Changing a minibinder against a bacterial 2Fe-2S ferredoxin-type protein

The target, a bacterial 2Fe-2S ferredoxin-type domain-containing protein: MPLISFKKNRTPLSVEPGANLMKALLDGGLPVASSCGGDGVCAKCKIQILEGEQNLSPANETEKFLKESKGIPAGQRISCQCEVLGDITVDTTYW

The starting design, a 90-residue minibinder: GLEEFENVIDELAIEILKALKQGEEKEYTVTLPNGKEFLIKEMFKDDDDYDDDYQVIVKYSEDSNEWLVFDIYEEGGEYYIYSVRYFAQQ

Co-folded model of the target and the binder:
Amino acid sequence: MPLISFKKNRTPLSVEPGANLMKALLDGGLPVASSCGGDGVCAKCKIQILEGEQNLSPANETEKFLKESKGIPAGQRISCQCEVLGDITVDTTYW
Amino acid sequence: GLEEFENVIDELAIEILKALKQGEEKEYTVTLPNGKEFLIKEMFKDDDDYDDDYQVIVKYSEDSNEWLVFDIYEEGGEYYIYSVRYFAQQ
């Protein structure tokens, strides 16, 4: 099962393959910025992918549009638009 | 825990709004009247015209596994809190 690990010494989250990244983080008790509730509108749920970006679903058209229009840098993904397919390590500035 | 945060939410709100009005941005500390200190971090600030929402978190310390999230609206140079949520990881 995919493991979501963190930069700090926090308990990793074990998830089913294909789990929504934003939902997995919230269900695991971590706050994620959002105003749209994961509808793919606001891009506030951006998350830094430190390791294993190849283990997330490829960016869909919604994520590509949001990253371009909001200037989201490489290495960050819009978590509500991501599926977890293998092990990743993630962080935010506010955890 | 949650009870500790609940007991100080109103005081935290006052200090956070003061800090925002004074121009604090990414990360700062607030001190409550009882001397307790909390770390505040910006989760989100959108400075375009689409959305005037801000989100900040409150932590006991840098390595805390508990957070309060304050949802804040800015209008006319004034800040308003419209939601507070609690998060904890075990």
């Amino acid at each position: 099962m995919p493991l979501i690990s963190f930069k700090k010494n926090r308990t990793p989250l074990s998830v089913e393959p294909g789990a929504n990244l934003m939902k997995a983080l919230l269900d695991g008790g971590l706050p994620v910025a959002s105003s749209c509730g994961g509808d793919g509108v606001c891009a506030k749920c951006k998350i830094q992918i430190l390791e294993g970006e190849q283990n997330l679903s490829p960016a869909n058209e919604t994520e590509k549009f949001l990253k371009e229009s909001k200037g989201i840098p490489a290495g960050q993904r819009i978590s509500c638009q991501c599926e977890v397919l293998g092990d990743i390590t993630v962080d935010t500035t506010y955890w | 825990g949650l009870e500790e945060f609940e007991n100080v939410i109103d005081e935290l709100a006052i200090e956070i709004l003061k800090a925002l009005k004074q121009g604090e941005e990414k990360e700062y500390t607030v001190t409550l009247p009882n001397g307790k200190e909390f770390l505040i971090k910006e989760m989100f600030k959108d400075d375009d015209d689409y959305d005037d929402d801000y989100q900040v978190i409150v932590k006991y310390s840098e390595d805390s596994n508990e957070w309060l999230v304050f949802d804040i609206y800015e209008e006319g140079g004034e800040y308003y809190i419209y939601s507070v949520r609690y998060f904890a990881q075990q």

The site consists mostly of target loops. Target Leu30, Pro31, Tyr94 and Trp95 offer nonpolar surface, while target Lys8, Arg10 and Lys44 bring positive charge. The binder meets them with its strands and loops. Every structure and outcome here reflects a computed view of the interface, not a laboratory measurement. Each candidate changes binder residues in the working design, meaning the best design so far.

The first candidate changes Glu62 to Gln, Asn65 to Val and Trp67 to Met, and is predicted to bind about as strongly as the start. Position 62 loses its salt bridge to target Lys8, and position 65 its hydrogen bond to target Arg10. Methionine covers less than tryptophan but still rests on target Pro31 and Trp95. Binder Val69 now packs against that proline, which may compensate. The changes are not kept.

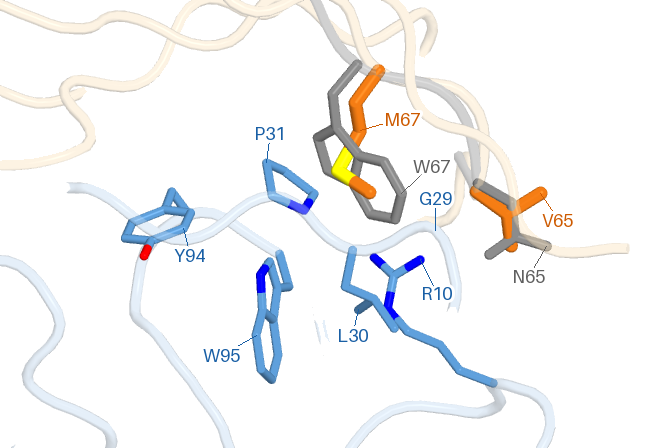
Trp67 to Met and Asn65 to Val, with old side chains gray, new ones orange, and target residues including Arg10, Pro31 and Trp95 blue. Only one of the repeated predictions is pictured each time, with dashes for its possible hydrogen bonds; only those that persist from model to model count as bonds in the text.

With Glu42 to Ile, Asp53 to Asn and Gln55 to Val, all on strands, predicted affinity is essentially unaltered. Position 42 had little contact to lose. Asn53 gives up the salt bridge to target Lys44, and Val55 trades a hydrogen bond to the target Ser34 backbone for packing against target Ala33. These polar contacts seem replaceable here, but the start remains the working design.

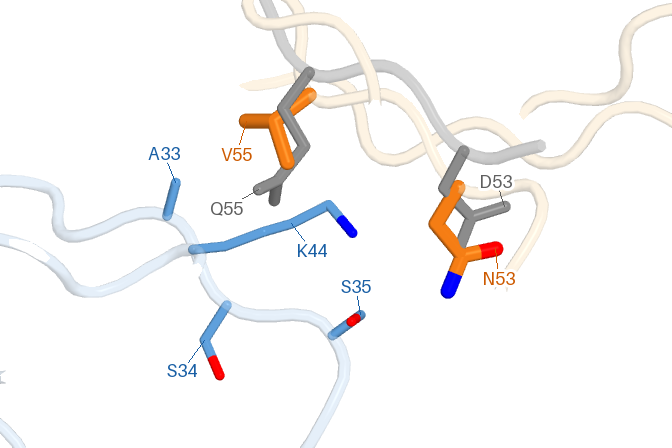
Gln55 to Val and Asp53 to Asn beside target Ala33, Ser34, Ser35 and Lys44.

The candidate with Phe87 to Ile and Gln90 to Trp performs worse than the working design in the prediction. From its strand, Phe87 spans target Leu26, Gly29, Leu30 and Pro31, whereas the smaller isoleucine reaches neither leucine. The backbone hydrogen bond between binder Ala88 and target Gly29 also disappears, and Trp90 finds no lasting partner.

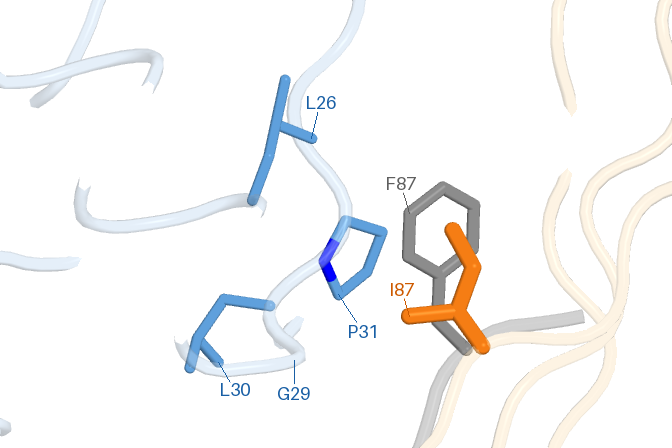
Phe87 to Ile beside target Leu26, Gly29, Leu30 and Pro31.

Changing Phe87 to Tyr and Gln90 to Leu is expected to leave binding about the same. Tyrosine also misses both target leucines, and Leu90 makes no stable contact, but the backbone bond from binder Ala88 survives. An aromatic ring may help hold that strand in place, though the differing residues at position 90 blur the comparison. Neither change is kept.

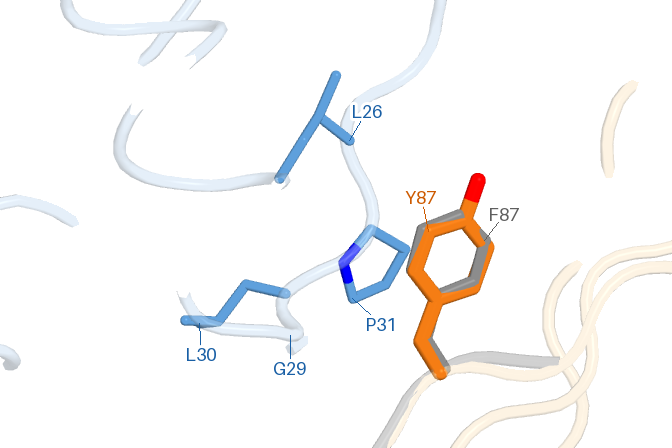
Phe87 to Tyr beside target Leu26, Gly29, Leu30 and Pro31.

For Gln55 to Arg, Glu62 to Arg and Ala88 to Leu, the prediction is that binding weakens greatly. The old residues bond to target Ser34, Lys8 and Gly29 respectively. The candidate cannot be placed reliably, so its contacts are unknown. Repulsion between Arg62 and target Lys8 is plausible, but no single change can be blamed.

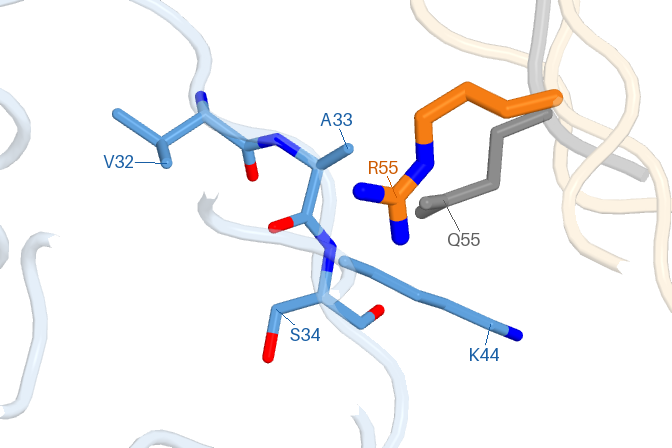
Gln55 to Arg, laid onto the earlier design's pose, near target Val32, Ala33, Ser34 and Lys44.

For Asp53 to Ser with Gln89 to Arg, the computed effect is an increase in binding. In its loop, Arg89 keeps glutamine's contacts with target Thr11 and Leu30, extends along target Arg10 and Leu13, and adds a hydrogen bond to the target Gly28 backbone. Arginine's long stem and hydrogen-donating tip seem suited to this mix of nonpolar surface and backbone oxygens. Ser53 replaces the salt bridge to target Lys44 with a backbone hydrogen bond, and binder Asp51 gains a bond to target Ser35, so the credit may be shared. Both changes enter the working design.

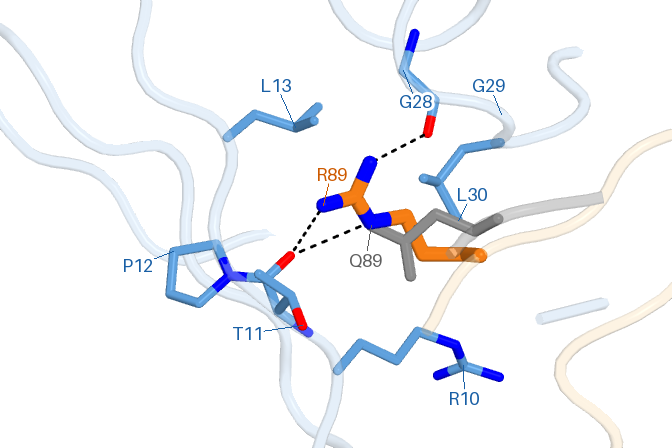
Gln89 to Arg among target Arg10, Thr11, Pro12, Leu13, Gly28 and Leu30.

The candidate with Glu6 to Tyr, Glu24 to Lys and Lys36 to Glu is predicted to bind more strongly. These positions lie in a helix, a loop and a strand, and none holds contact with the target before or after. Elsewhere, binder Asn65 and Arg89 gain hydrogen bonds to the backbones of target Asn9 and Pro12 respectively, while binder Ser53 loses its bond. The contacts do not explain how the changes act. All three are carried forward.

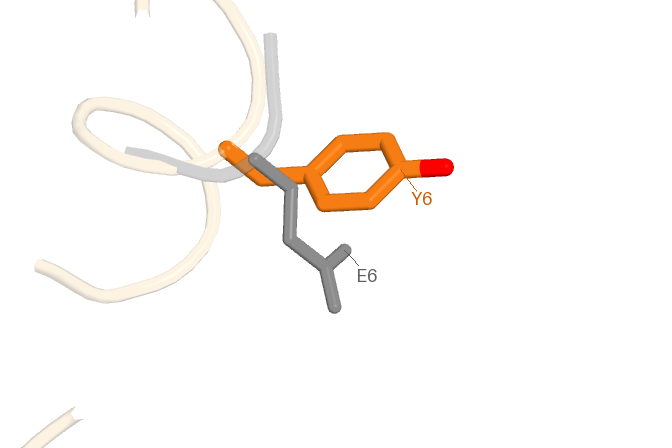
Glu6 to Tyr, with no target residue close enough to draw.

With Met43 to Arg and Glu62 to Asp, both in loops, predicted affinity is severely compromised. Met43 nestles against target Pro31, Val32, Ala33 and Tyr94, and the Glu62 backbone bonds to target Lys8. No dependable arrangement emerges for the candidate. Putting a charge on that largely nonpolar patch is a likely cost, although Asp62 may contribute.

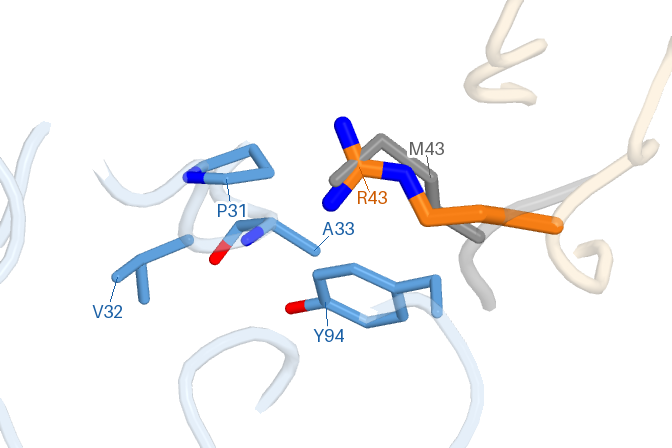
Met43 to Arg beside target Pro31, Val32, Ala33 and Tyr94.

The candidate with Lys59 to Arg, Phe87 to His and Ala88 to Ser is modelled as performing far worse than the working design. Its position on the target is uncertain. Lys59 had bonded to the target Trp95 backbone, which arginine may fit less well. Histidine is smaller and more polar than phenylalanine, and with Ser88 it may unsettle the strand beside target Gly29.

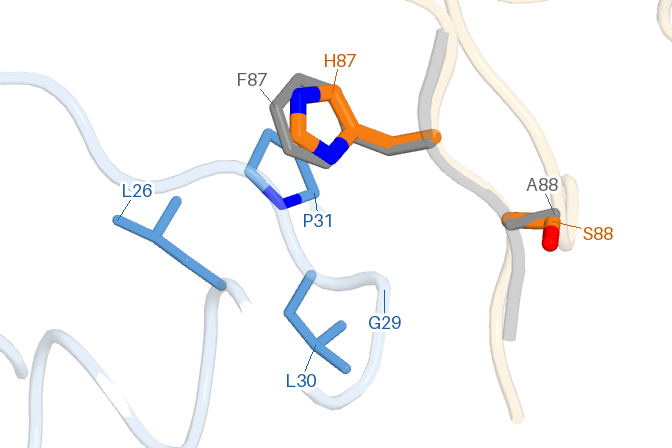
Phe87 to His and Ala88 to Ser, laid onto the earlier design's pose, near target Leu26, Gly29, Leu30 and Pro31.

Changing Met43 to Ala, Ala88 to Glu and Arg89 to Asn is expected to lower binding. Ala43 no longer reaches the patch that methionine covered. Asn89 holds on to target Gly28 and Leu30 but lets go of the target stretch from Arg10 to Leu13, while Glu88 keeps the backbone bond to target Gly29. Shortening two well-connected side chains probably explains the decline.

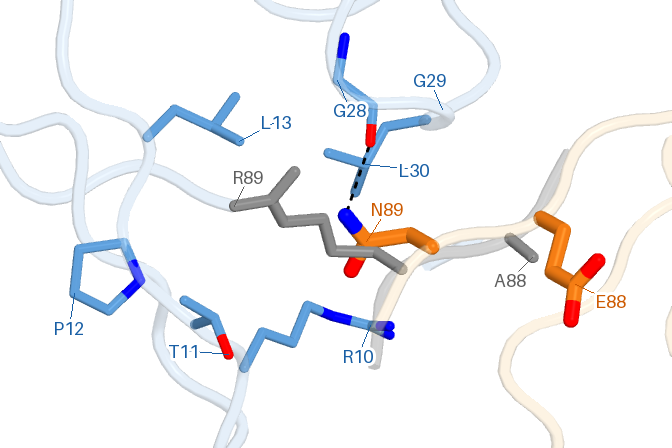
Arg89 to Asn and Ala88 to Glu near target Arg10, Thr11, Leu13, Gly28, Gly29 and Leu30.

For Lys41 to Arg, Gln55 to Leu and Arg89 to Phe, the prediction is that binding weakens sharply. On its strand, Arg41 preserves lysine's contacts with target Thr93 and Tyr94. Leu55 swaps the bond to target Ser34 for packing against target Ala33. Phe89 packs broadly, even reaching target Phe6, but cannot make arginine's hydrogen bonds to the target backbone. Since valine at 55 was tolerated earlier, those lost bonds are the stronger suspect.

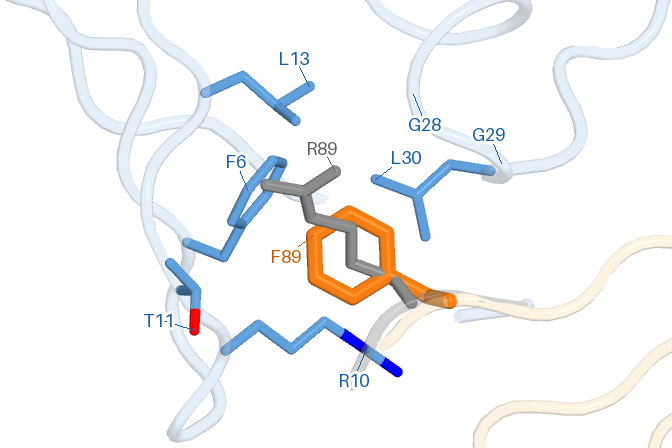
Arg89 to Phe among target Phe6, Arg10, Thr11, Leu13, Gly28 and Leu30.

For Lys59 to Phe, Glu62 to Phe and Val69 to His, the computed effect is a large decrease in binding. There is no trustworthy complex to inspect. Phenylalanine cannot reproduce the bond from the Lys59 side chain to target Trp95, and the new rings at 62 and 69 may fit poorly near target Lys8 and Pro31.

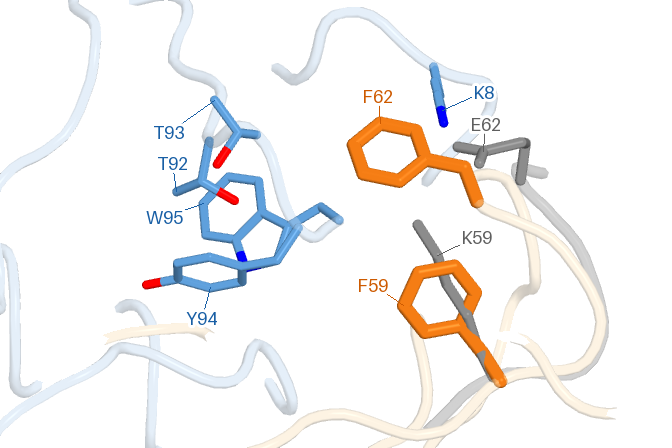
Lys59 to Phe and Glu62 to Phe, laid onto the earlier design's pose, near target Lys8, Tyr94 and Trp95.

The candidate with Gln55 to Asp and Arg89 to Phe is predicted to bind much less strongly. Asp55 retains the bond to target Ser34, while Phe89 again forfeits those to target Thr11, Pro12 and Gly28, adding to the suspicion that packing cannot replace them. Other losses may matter too: binder Met43 leaves target Ala33 and Tyr94, and binder Lys41 loses its bond to target Thr93.

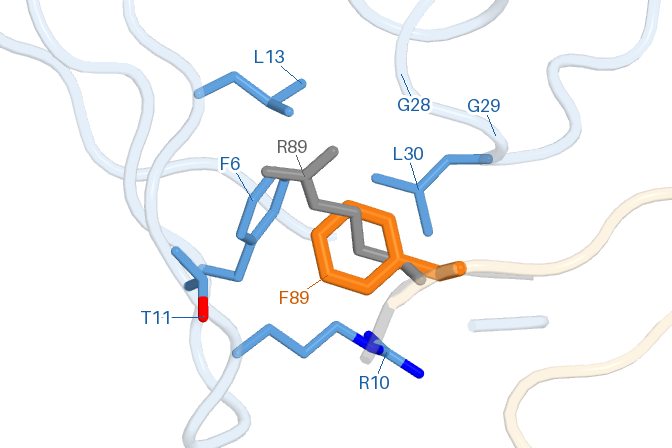
Arg89 to Phe beside target Phe6, Arg10, Thr11, Leu13, Gly28 and Leu30.

With Met43 to Lys, Asp47 to Ala and Arg89 to Phe, predicted affinity is compromised. Lysine is about as long as methionine, yet Lys43 does not settle on the nonpolar patch, probably because of its charge. Phe89 again packs without hydrogen bonds, and Ala47, in a loop, only grazes target Lys70. The contacts do not show why this drop is milder than in the other Phe89 candidates.

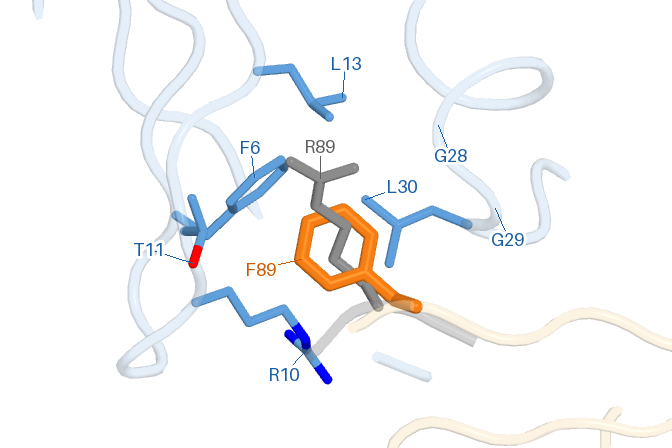
Arg89 to Phe with target Phe6, Arg10, Leu13, Gly28, Gly29 and Leu30.

The candidate with Asp48 to Asn and Asp63 to His, both in loops, performs worse than the working design in the prediction. Only Asp63 had even a faint contact, with target Lys8, and neither new residue engages. Binder Arg89 stops packing against target Arg10, while binder Lys59 now lies near that like charge. Removing negative charge may hurt at a positively charged site, though the direct contacts explain little.

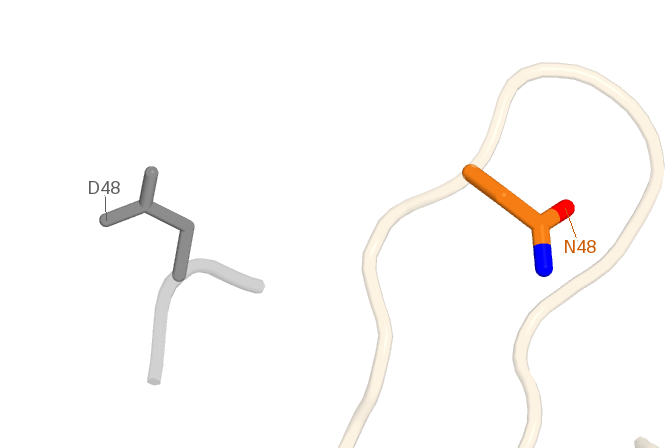
Asp48 to Asn, with the old binder laid onto the new pose and no target residue close enough to draw.

Changing Asp51 to Glu and Phe87 to Tyr is expected to lower binding greatly, and no reliable placement is found. Tyrosine at 87 was tolerated earlier, which points to Glu51 or to the changes adopted since. Asp51 merely brushes target Ser35 from its loop, so the contacts leave the size of this loss unexplained.

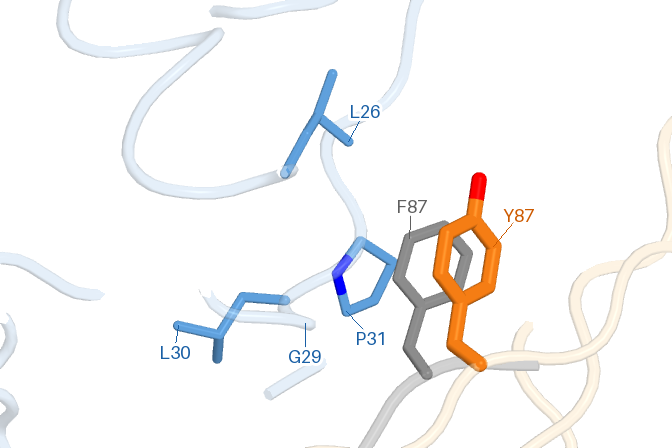
Phe87 to Tyr near target Leu26, Gly29, Leu30 and Pro31.

For Asp47 to Leu, Val69 to Ile and Ala88 to Gln, the prediction is much weaker binding. Locally, little looks amiss: Leu47 stays clear of the target, Ile69 packs against target Pro31, and Gln88 keeps the backbone bond to target Gly29. However, binder Lys41 loses its bond to target Thr93, and binder Met43 leaves target Ala33 and Tyr94. The larger side chains may shift how the binder sits.

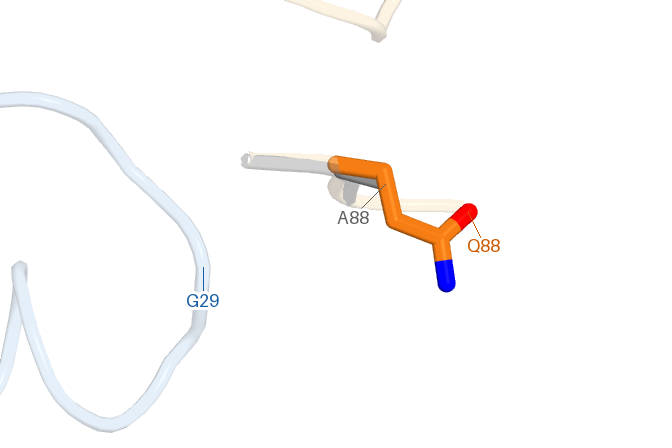
Ala88 to Gln beside target Gly29.

The best design overall carries Glu6 to Tyr, Glu24 to Lys, Lys36 to Glu, Asp53 to Ser and Gln89 to Arg. It is predicted to bind better than the start, with a confidently modelled interface.

Its sequence: GLEEFYNVIDELAIEILKALKQGKEKEYTVTLPNGEEFLIKEMFKDDDDYDDSYQVIVKYSEDSNEWLVFDIYEEGGEYYIYSVRYFARQ

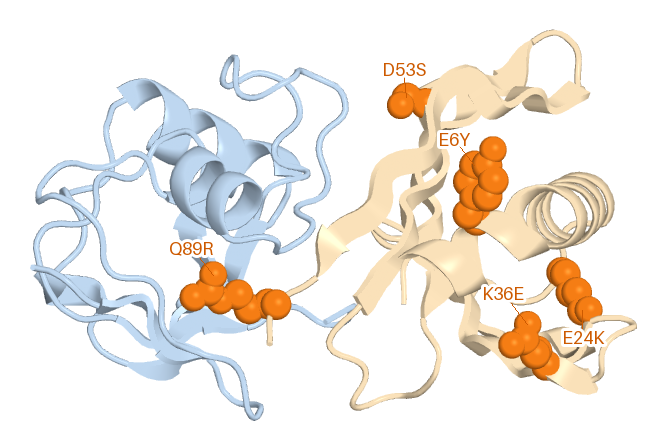
The whole final complex, with the target pale blue, the binder pale orange and side chains that differ from the start as orange spheres.

The predictions favor a binder that covers this target's nonpolar surface and hydrogen-bonds to its backbone. The cover comes from flexible, uncharged Met43, aliphatic Ile57 and aromatic Trp67 and Phe87, all meeting target Pro31, although methionine at 67 was tolerated in one combination. Bonds to the target backbone come from binder Lys41, Gln55, Lys59, Asn65 and Arg89, and from the binder's own backbone at 88 and 90. Position 89 appears best served by a long hydrogen-bond donor, whereas the salt bridge at 53 seems dispensable.

The predictions disfavor candidates with a charged or tiny residue at 43, phenylalanine or asparagine at 89, isoleucine or histidine at 87, or replacements for Lys59 or Ala88. They also advise care with the binder's acidic loop residues, even those with little contact. Because every change came with others, these are inferred preferences, and each should be judged by its effect on the whole interface.